Worked Example: Refining a Two-Helix Minibinder Against TsaE

The target is TsaE, the tRNA threonylcarbamoyladenosine biosynthesis protein, here from Jonquetella; the family takes part in a widespread modification of transfer RNA. The binder is a minibinder of 65 residues.

Target sequence: MTGGESFSLFLATPDETVRLGEMLARCAFPGLAIFLEGDLGAGKTTLVTGMCRALGWDRPSSPTFAIVNEYPARQPLAHVDLYRLEDVDERDFGLSDYLSDGWILAIEWPDRLRAAEFPEWWRIQLTCADSGRNVRLSSSGRLACEALEKLRAEVCRGD

Starting binder sequence: PKSFAERFLERIEFPELAGELIAEIIEWYEKMAEPKNPRTRRRYARIIIFVLKQLYKLIKRYAEQ

The two are predicted to dock like this:
């Protein structure tokens, strides 16, 4: 994966993870793919929760398994979780249809996905630390890079 | 309360993932049956087909054990 310059953050609490998600959603745009990487429990779904809240979608959690969860807010977001799948071919899945229709995609476990060629994306890598989470953010695509720089300016005021 | 799909899956002996994939297909099929524009219906159909392919692969592995 190639992209613009990356930067890193530290999140001390789950609330900070939610707030980062809210900021991501405010800087995101139609047609953006967001790759969420990290081990189980690293905070990927918590980020998605924050993003959905910022887009005006704050519903109780669903009790059922779902590969794709749709959040048809004013800025629609599709949350895709590939944790339980192996060797997923995007040519079969067709997630790019969401992007063509103006959705944001938030994809957990993107390493399971082959043959994806999304023109605008962010990559967000969460790793557990002693007392929180380390987050590395990077991007590819002109609009995605510009949007991530806006986010960088908002959060880089003192870690 | 449990949906029809959830009650059905509790009654069959499948590997746990197979049951979850079946529930997902049923859920998307129910969504597709509601009135909506053709583009959304096509997207839902594509998701159903994709999940069916995942289920097929899983059942095939199960049958080969």
């Amino acid at each position: 994966m190639t992209g613009g310059e990356s930067f890193s953050l530290f999140l001390a609490t789950p609330d900070e993870t939610v707030r980062l998600g809210e900021m991501l959603a405010r800087c995101a745009f139609p047609g953006l793919a967001i790759f969420l990487e990290g081990d189980l429990g690293a905070g990927k779904t918590t980020l998605v929760t924050g993003m959905c809240r910022a887009l005006g979608w704050d519903r109780p959690s669903s009790p059922t398994f779902a590969i794709v969860n749709e959040y048809p807010a004013r800025q629609p977001l599709a949350h895709v979780d590939l944790y339980r799948l192996e060797d997923v071919d995007e040519r079969d899945f067709g997630l790019s249809d969401y992007l063509s229709d103006g959705w944001i995609l938030a994809i957990e476990w993107p390493d399971r996905l082959r043959a994806a060629e999304f023109p605008e994306w962010w990559r967000i890598q969460l790793t557990c630390a002693d007392s929180g989470r380390n987050v590395r953010l990077s991007s590819s695509g002109r609009l995605a890079c510009e949007a991530l720089e806006k986010l960088r300016a908002e959060v880089c005021r003192g870690d | 309360p449990k949906s029809f799909a959830e009650r059905f899956l509790e009654r069959i002996e499948f590997p746990e993932l197979a049951g979850e994939l079946i529930a997902e297909i049923i859920e998307w099929y129910e969504k597709m049956a509601e009135p909506k524009n053709p583009r959304t219906r096509r997207r839902y159909a594509r998701i159903i087909i994709f999940v069916l392919k995942q289920l097929y692969k899983l059942i095939k592995r199960y049958a080969e054990q």

The binder lays two helices across a surface built from target strands, loops and a helix. In helix 1, L17 and E20 sit near target R84, E24 lies along target A66 and I67, and W28 covers target V68 and E70. In helix 2, R39, R43, R46 and K53 face the acidic target residues E70, D92, D97 and D101, while F50 fills a pocket lined by target L85, V88 and F93. The surface is therefore mixed, with a greasy center and a negatively charged rim.

Every structure here is computed, and each change in binding reflects the interface score a structure prediction model gives the variant, not a measurement. Each candidate is compared with the baseline, the best design so far. It replaces the baseline only if it is predicted to bind better.

1. The first candidate carries the substitutions F50->Y and K57->W, both in helix 2. Binding with F50->Y and K57->W is predicted to worsen, so the baseline stands. F50 rests against target L85, V88 and F93. Y50 keeps V88 and F93 and gains an H-bond to the backbone of target D87, but loses L85. W57 finds no lasting partner, and R46 gives up its H-bond to the backbone of target R91. A likely reason is that the tyrosine hydroxyl brings polarity into a greasy pocket.

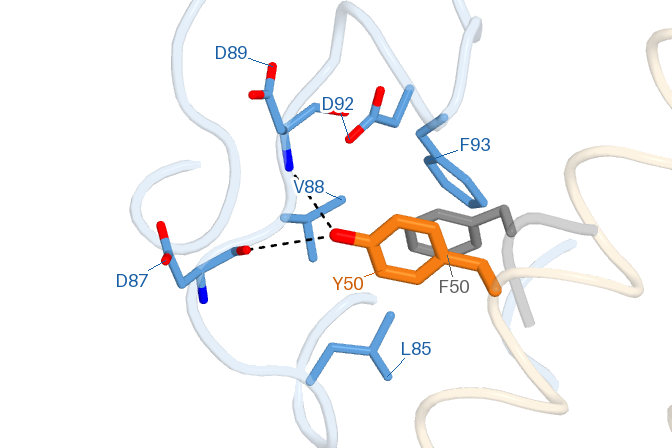
F50->Y in binder helix 2, with the old side chain gray, the new one orange and target residues L85, D87, V88, D89, D92 and F93 blue. Only one of the repeated predictions is pictured each time, with dashes for its possible hydrogen bonds; the text counts only contacts that most of the models share.

2. The next candidate combines R39->H and I47->V in helix 2. All told, the R39->H, I47->V variant is predicted to bind the target more weakly, and the baseline is kept. R39 forms a salt bridge with target D101; H39 still touches D101 and H-bonds to it, but the salt bridge is gone. V47, like I47, only grazes target Y98. Histidine is mostly uncharged at neutral pH, which probably makes it a poorer match for an aspartate, though the paired substitution may contribute.

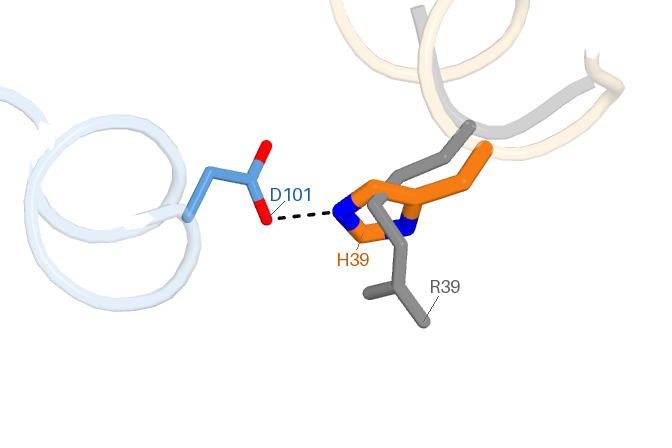
R39->H in binder helix 2, shown with target D101.

3. Here the substitutions are F50->R and K57->L. Relative to the baseline, F50->R with K57->L is predicted to make the interaction with the target much weaker, and the baseline does not change. R50 gains a salt bridge with target D92 and still lies against F93, but it abandons L85 and V88. The whole binder shifts, and K53 loses its own salt bridge with D92. The inference is that a charged side chain cannot replace a ring in a greasy pocket, even with an acid nearby.

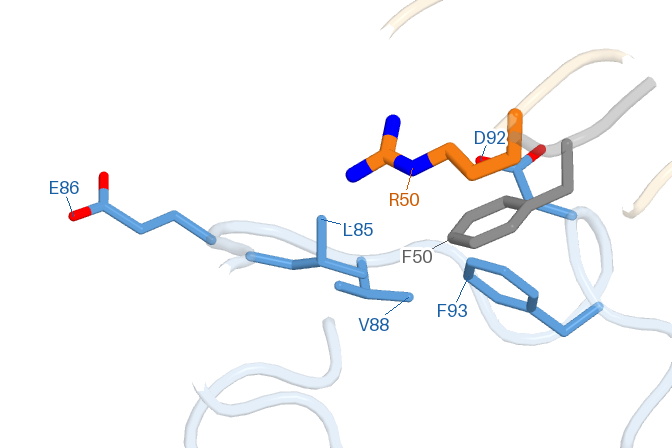
F50->R in binder helix 2, shown with target residues L85, E86, V88, D92 and F93.

4. This candidate pairs E24->L in helix 1 with R46->K in helix 2. Binding with E24->L and R46->K is predicted to hold at about the same level, so the baseline carries on unchanged. L24 covers target F65, A66 and I67 but loses the H-bond to the backbone of I67. K46 keeps the salt bridge with target D97 but not the H-bond to the backbone of R91. Added greasy contact may offset the lost H-bonds.

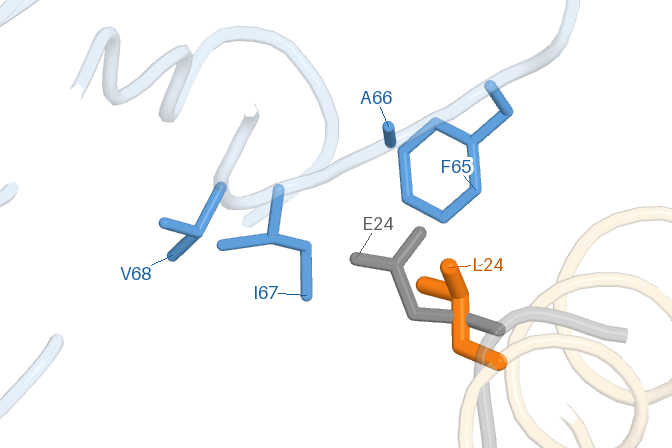
E24->L in binder helix 1, shown with target residues F65, A66, I67 and V68.

5. Neighboring positions change together in R46->L and I47->F. All told, the R46->L, I47->F variant is predicted to bind the target more weakly, and it is set aside. F47 reaches target I67, V68 and F93, a clear gain in contact. L46, however, loses both the salt bridge with target D97 and the H-bond to the backbone of R91. R42 picks up a salt bridge with D97, evidently without full compensation. Uncharged leucine probably suits this acidic edge poorly.

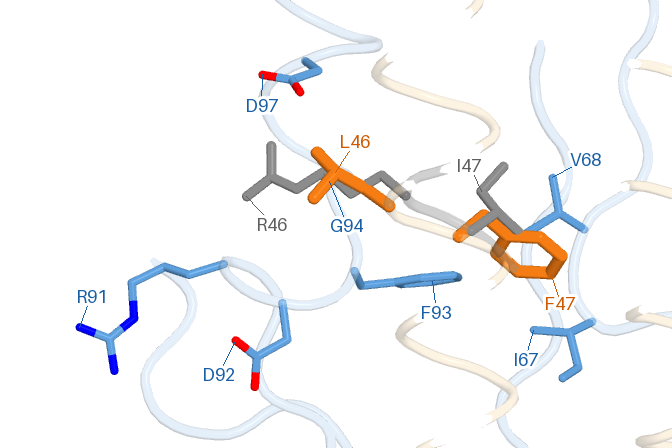
R46->L and I47->F in binder helix 2, shown with target residues I67, V68, R91, D92, F93, G94 and D97.

6. The substitutions are E27->D in helix 1 and R46->P in helix 2. Relative to the baseline, E27->D with R46->P is predicted to make the interaction with the target far weaker, and the baseline remains. The model no longer places this binder with any confidence, so its contacts cannot be read. Proline fits badly within a helix, so P46 is the likelier culprit, although the two substitutions were not separated.

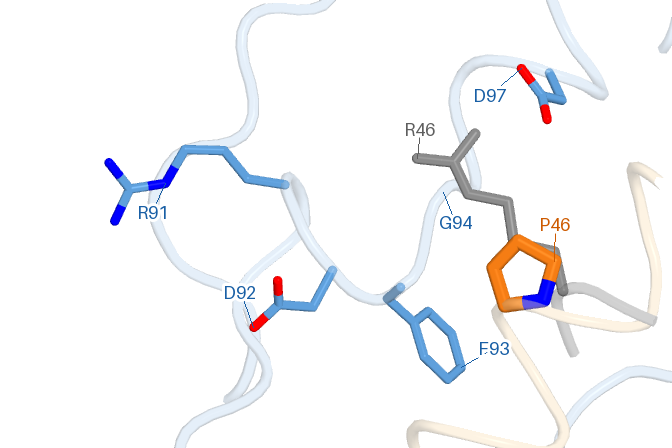
R46->P in binder helix 2, shown with target residues R91, D92, F93, G94 and D97.

7. This candidate carries E24->Q in helix 1 and R61->K near the end of helix 2. Binding with E24->Q and R61->K is predicted to improve, and the pair enters the baseline. E24 H-bonds to the backbone of target I67; Q24 does so to the backbones of both F65 and I67, while still lying along A66 and I67. K61 only brushes target E86. Neutral, polar glutamine may suit the exposed backbone here better than a charged glutamate.

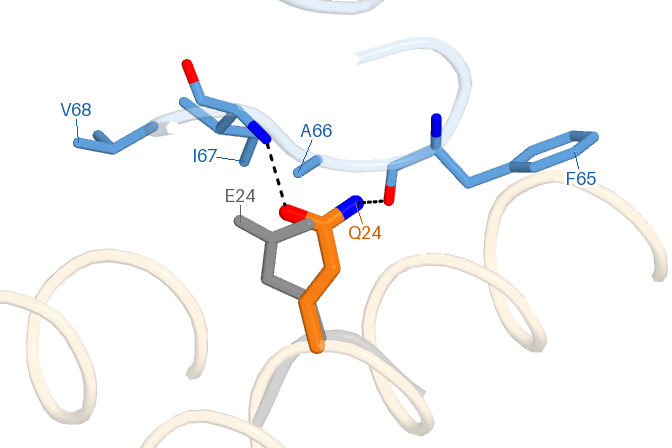
E24->Q in binder helix 1, shown with target residues F65, A66, I67 and V68.

8. Two helix 1 substitutions follow, E20->I and W28->F. All told, the E20->I, W28->F variant is predicted to bind the target more strongly, and both are carried forward. E20 had a salt bridge with target R84; I20 gives that up but spreads over F65, A66, I67 and R84. E16 now pairs with R84 instead. F28 keeps the contacts of W28 with target V68 and E70, and K31 gains a salt bridge with E70. The added greasy contact at position 20 is a plausible source of the gain.

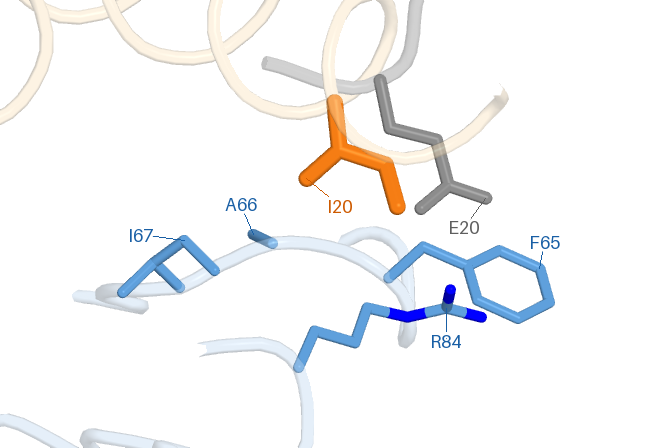
E20->I in binder helix 1, shown with target residues F65, A66, I67 and R84.

9. In helix 2, R43->L is joined by F50->S. Relative to the baseline, R43->L with F50->S is predicted to make the interaction with the target weaker, so the baseline is retained. L43 still lies against target D97 and Y98 but loses the salt bridges with E70 and D101. S50 keeps only F93 of the four target residues that F50 touched. Lost charge pairing and lost greasy surface could each account for the result.

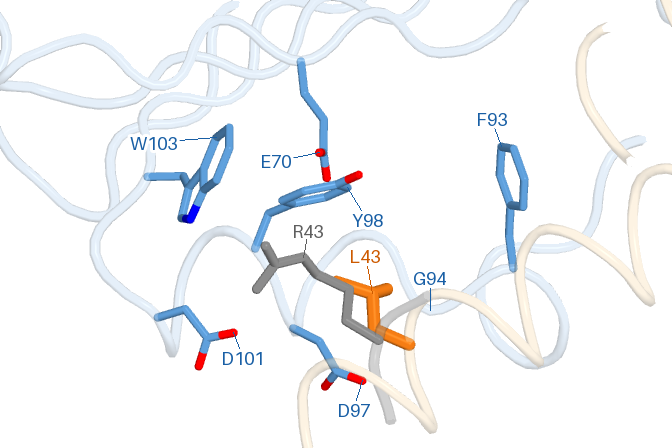
R43->L in binder helix 2, shown with target residues E70, F93, G94, D97, Y98, D101 and W103.

10. The candidate has K31->Y in helix 1 and K61->N in helix 2. Binding with K31->Y and K61->N is predicted to hold, with little difference either way, and the baseline stays. Y31 grazes target E70 where K31 made a salt bridge, and position 61 is clear of the target before and after. Q24 adds an H-bond to the backbone of target I67, which may help balance the loss.

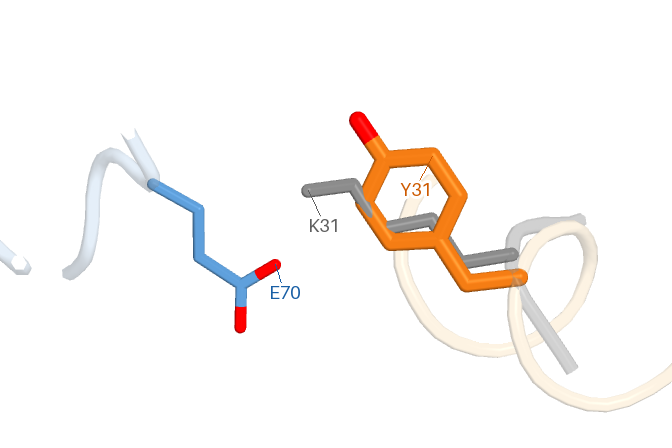
K31->Y in binder helix 1, shown with target E70.

11. Both substitutions now fall in helix 2: R42->Y and Q54->G. All told, the R42->Y, Q54->G variant is predicted to bind the target more weakly, and it is not adopted. Position 42 has no lasting target contact with either residue, and Q54 merely skims target L85 before glycine removes even that. The contacts explain little; glycine's tendency to loosen helices is one possible cause.

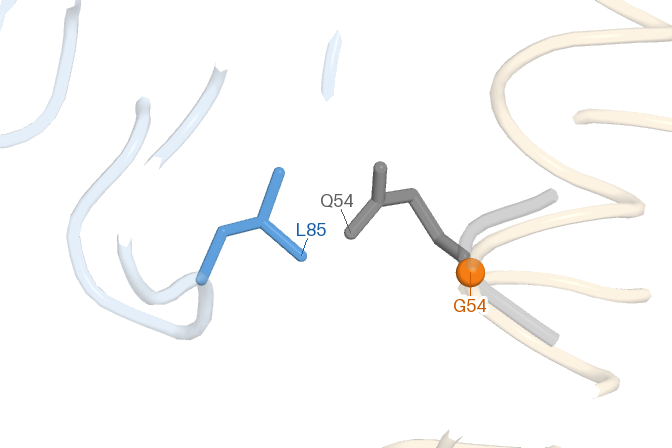
Q54->G in binder helix 2, shown with target L85.

12. L17->K in helix 1 is tested alongside R43->L in helix 2. Relative to the baseline, L17->K with R43->L is predicted to make the interaction with the target weaker, leaving the baseline in place. L17 sits against target R84, whereas K17 touches nothing steadily, as might be expected when two positive charges meet. L43 again loses the salt bridges with target E70 and D101 while keeping its contact with D97 and Y98.

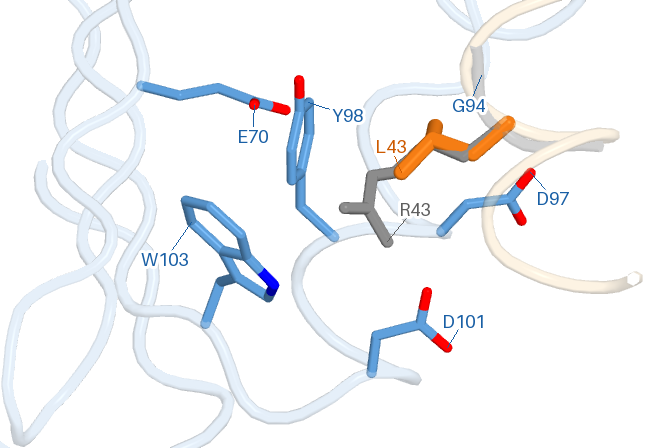
R43->L in binder helix 2, shown with target residues E70, G94, D97, Y98, D101 and W103.

13. Helix 1 receives L21->D and Q24->V. Binding with L21->D and Q24->V is predicted to worsen greatly, and the baseline is untouched. D21 gains a salt bridge with target R84, but E16 loses its own with the same residue. V24 stays against target A66 yet cannot make the H-bond to the backbone of V68 that Q24 provides. F28 also leaves E70. These losses fit the direction of the result but hardly explain its size.

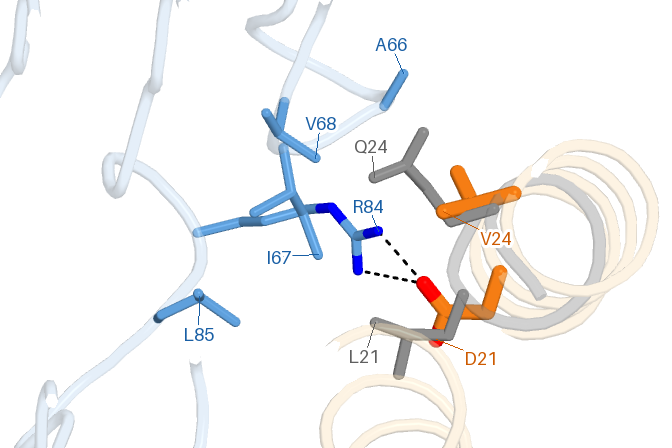
L21->D and Q24->V in binder helix 1, shown with target residues A66, I67, V68, R84 and L85.

14. The pair is I20->V in helix 1 and F50->S in helix 2. All told, the I20->V, F50->S variant is predicted to bind the target more weakly, and the baseline persists. V20 keeps target F65 and I67 but loses A66 and R84. S50 retains D92 and F93 but loses L85 and V88. Both side chains are smaller than those they replace, so the likely cost is greasy contact.

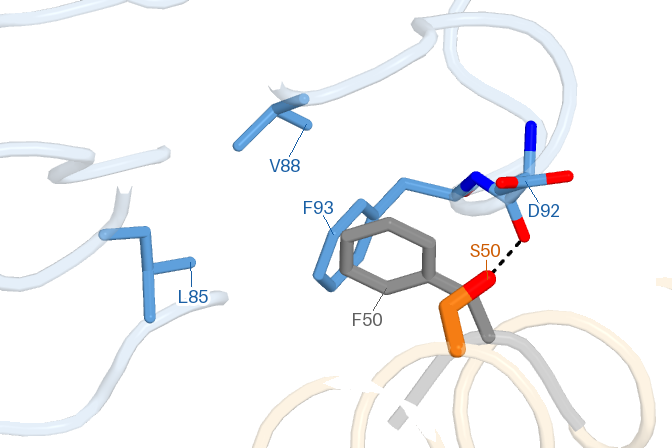
F50->S in binder helix 2, shown with target residues L85, V88, D92 and F93.

15. Helix 2 takes I47->L and V51->F. Relative to the baseline, I47->L with V51->F is predicted to make the interaction with the target stronger, and the pair joins the baseline. L47 reaches target F93 as well as Y98. V51 had no lasting contact, while F51 covers target I67 and V68. Q24 also gains an H-bond to the backbone of I67. The larger ring at position 51 probably helps by filling space against greasy neighbors.

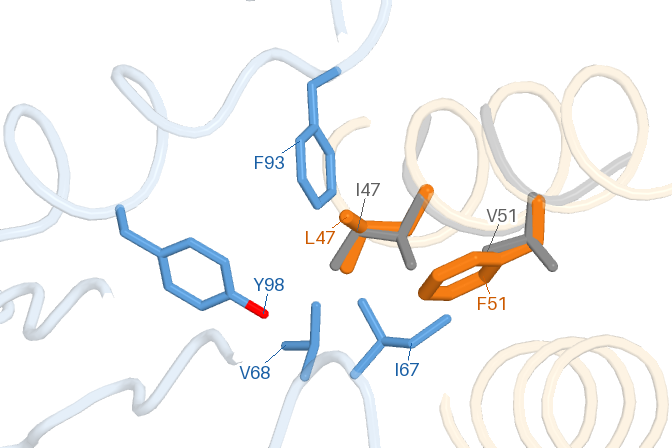
I47->L and V51->F in binder helix 2, shown with target residues I67, V68, F93 and Y98.

16. This candidate has A23->G in helix 1 and Y44->T in helix 2. Binding with A23->G and Y44->T is predicted to hold roughly level, so the baseline is kept. Position 23 does not touch the target. Y44 lies against target E70 and H-bonds to it, and T44 does neither. Since R43 and K31 also pair with E70, the contact from Y44 may be partly redundant.

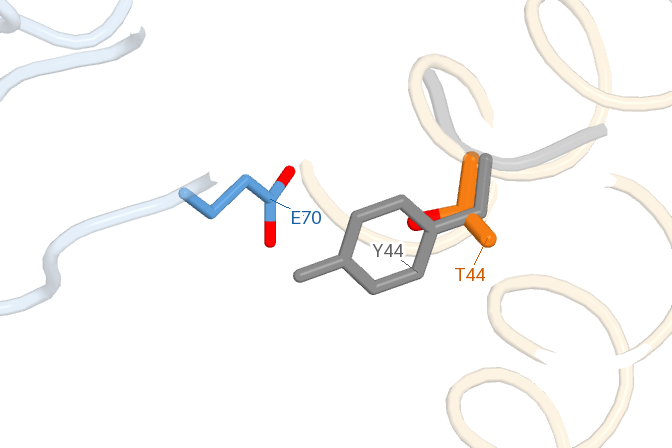
Y44->T in binder helix 2, shown with target E70.

17. The substitutions are E34->K in the loop between the helices and L52->K in helix 2. All told, the E34->K, L52->K variant is predicted to bind the target about equally well, and the baseline is not replaced. Neither position touches the target before or after, which fits the flat result.

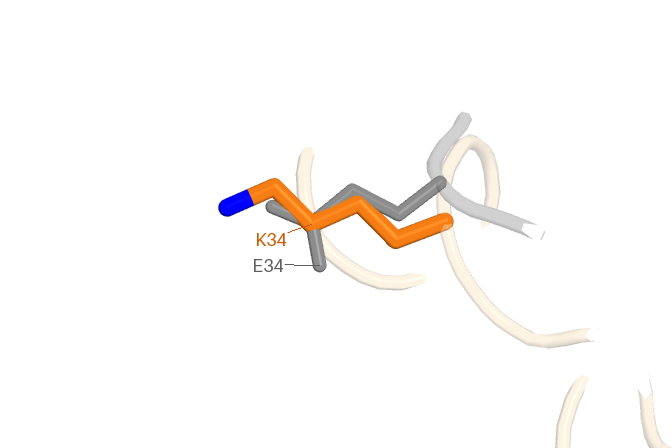
E34->K in the binder loop, with no target residue close enough to be drawn.

The best design overall is the baseline set by candidate 15. It carries E20->I, E24->Q, W28->F, I47->L, V51->F and R61->K, and it is predicted to bind far better than the starting design.

Final binder sequence: PKSFAERFLERIEFPELAGILIAQIIEFYEKMAEPKNPRTRRRYARLIIFFLKQLYKLIKKYAEQ

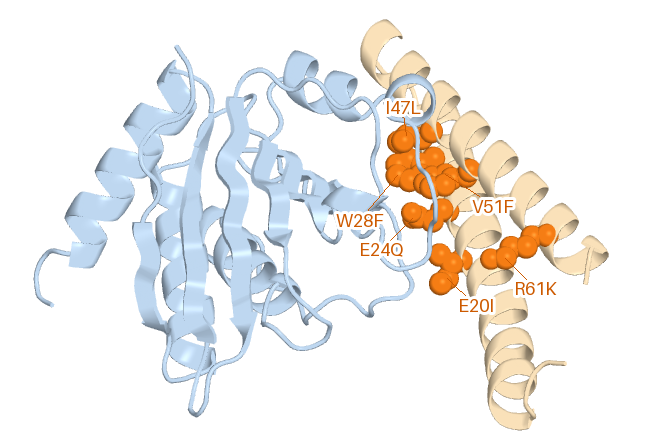
The whole final complex, with the target pale blue, the binder pale orange and the side chains that differ from the start as orange spheres.

What this target wants from a binder

The predictions favor a greasy core framed by positive charge. At position 50, phenylalanine suits the pocket of target L85, V88 and F93; tyrosine, arginine and serine all appear in weaker candidates, each time with a partner substitution. Isoleucine at 20, leucine at 47 and phenylalanine at 51 cover the neighboring greasy surface, and phenylalanine serves well at 28. All four arrived in pairs, so their separate shares are unknown.

Around this core, the predictions favor arginine at 39 and 43, facing target D101 and E70. Position 46 wants a positive charge near target D97: lysine appears in a candidate that holds level, leucine in a weaker one and proline in a far weaker one. Position 24 favors glutamine, which can H-bond to the target backbone. Leucine there held level in the starting design, while valine appeared in a much weaker candidate.

The things to avoid are polar or charged replacements at 50, loss of positive charge at 39, 43 or 46, and proline within helix 2. Positions 31 and 44 look tolerant despite touching target E70, and changes at 34 and 52, away from the interface, are predicted to matter little.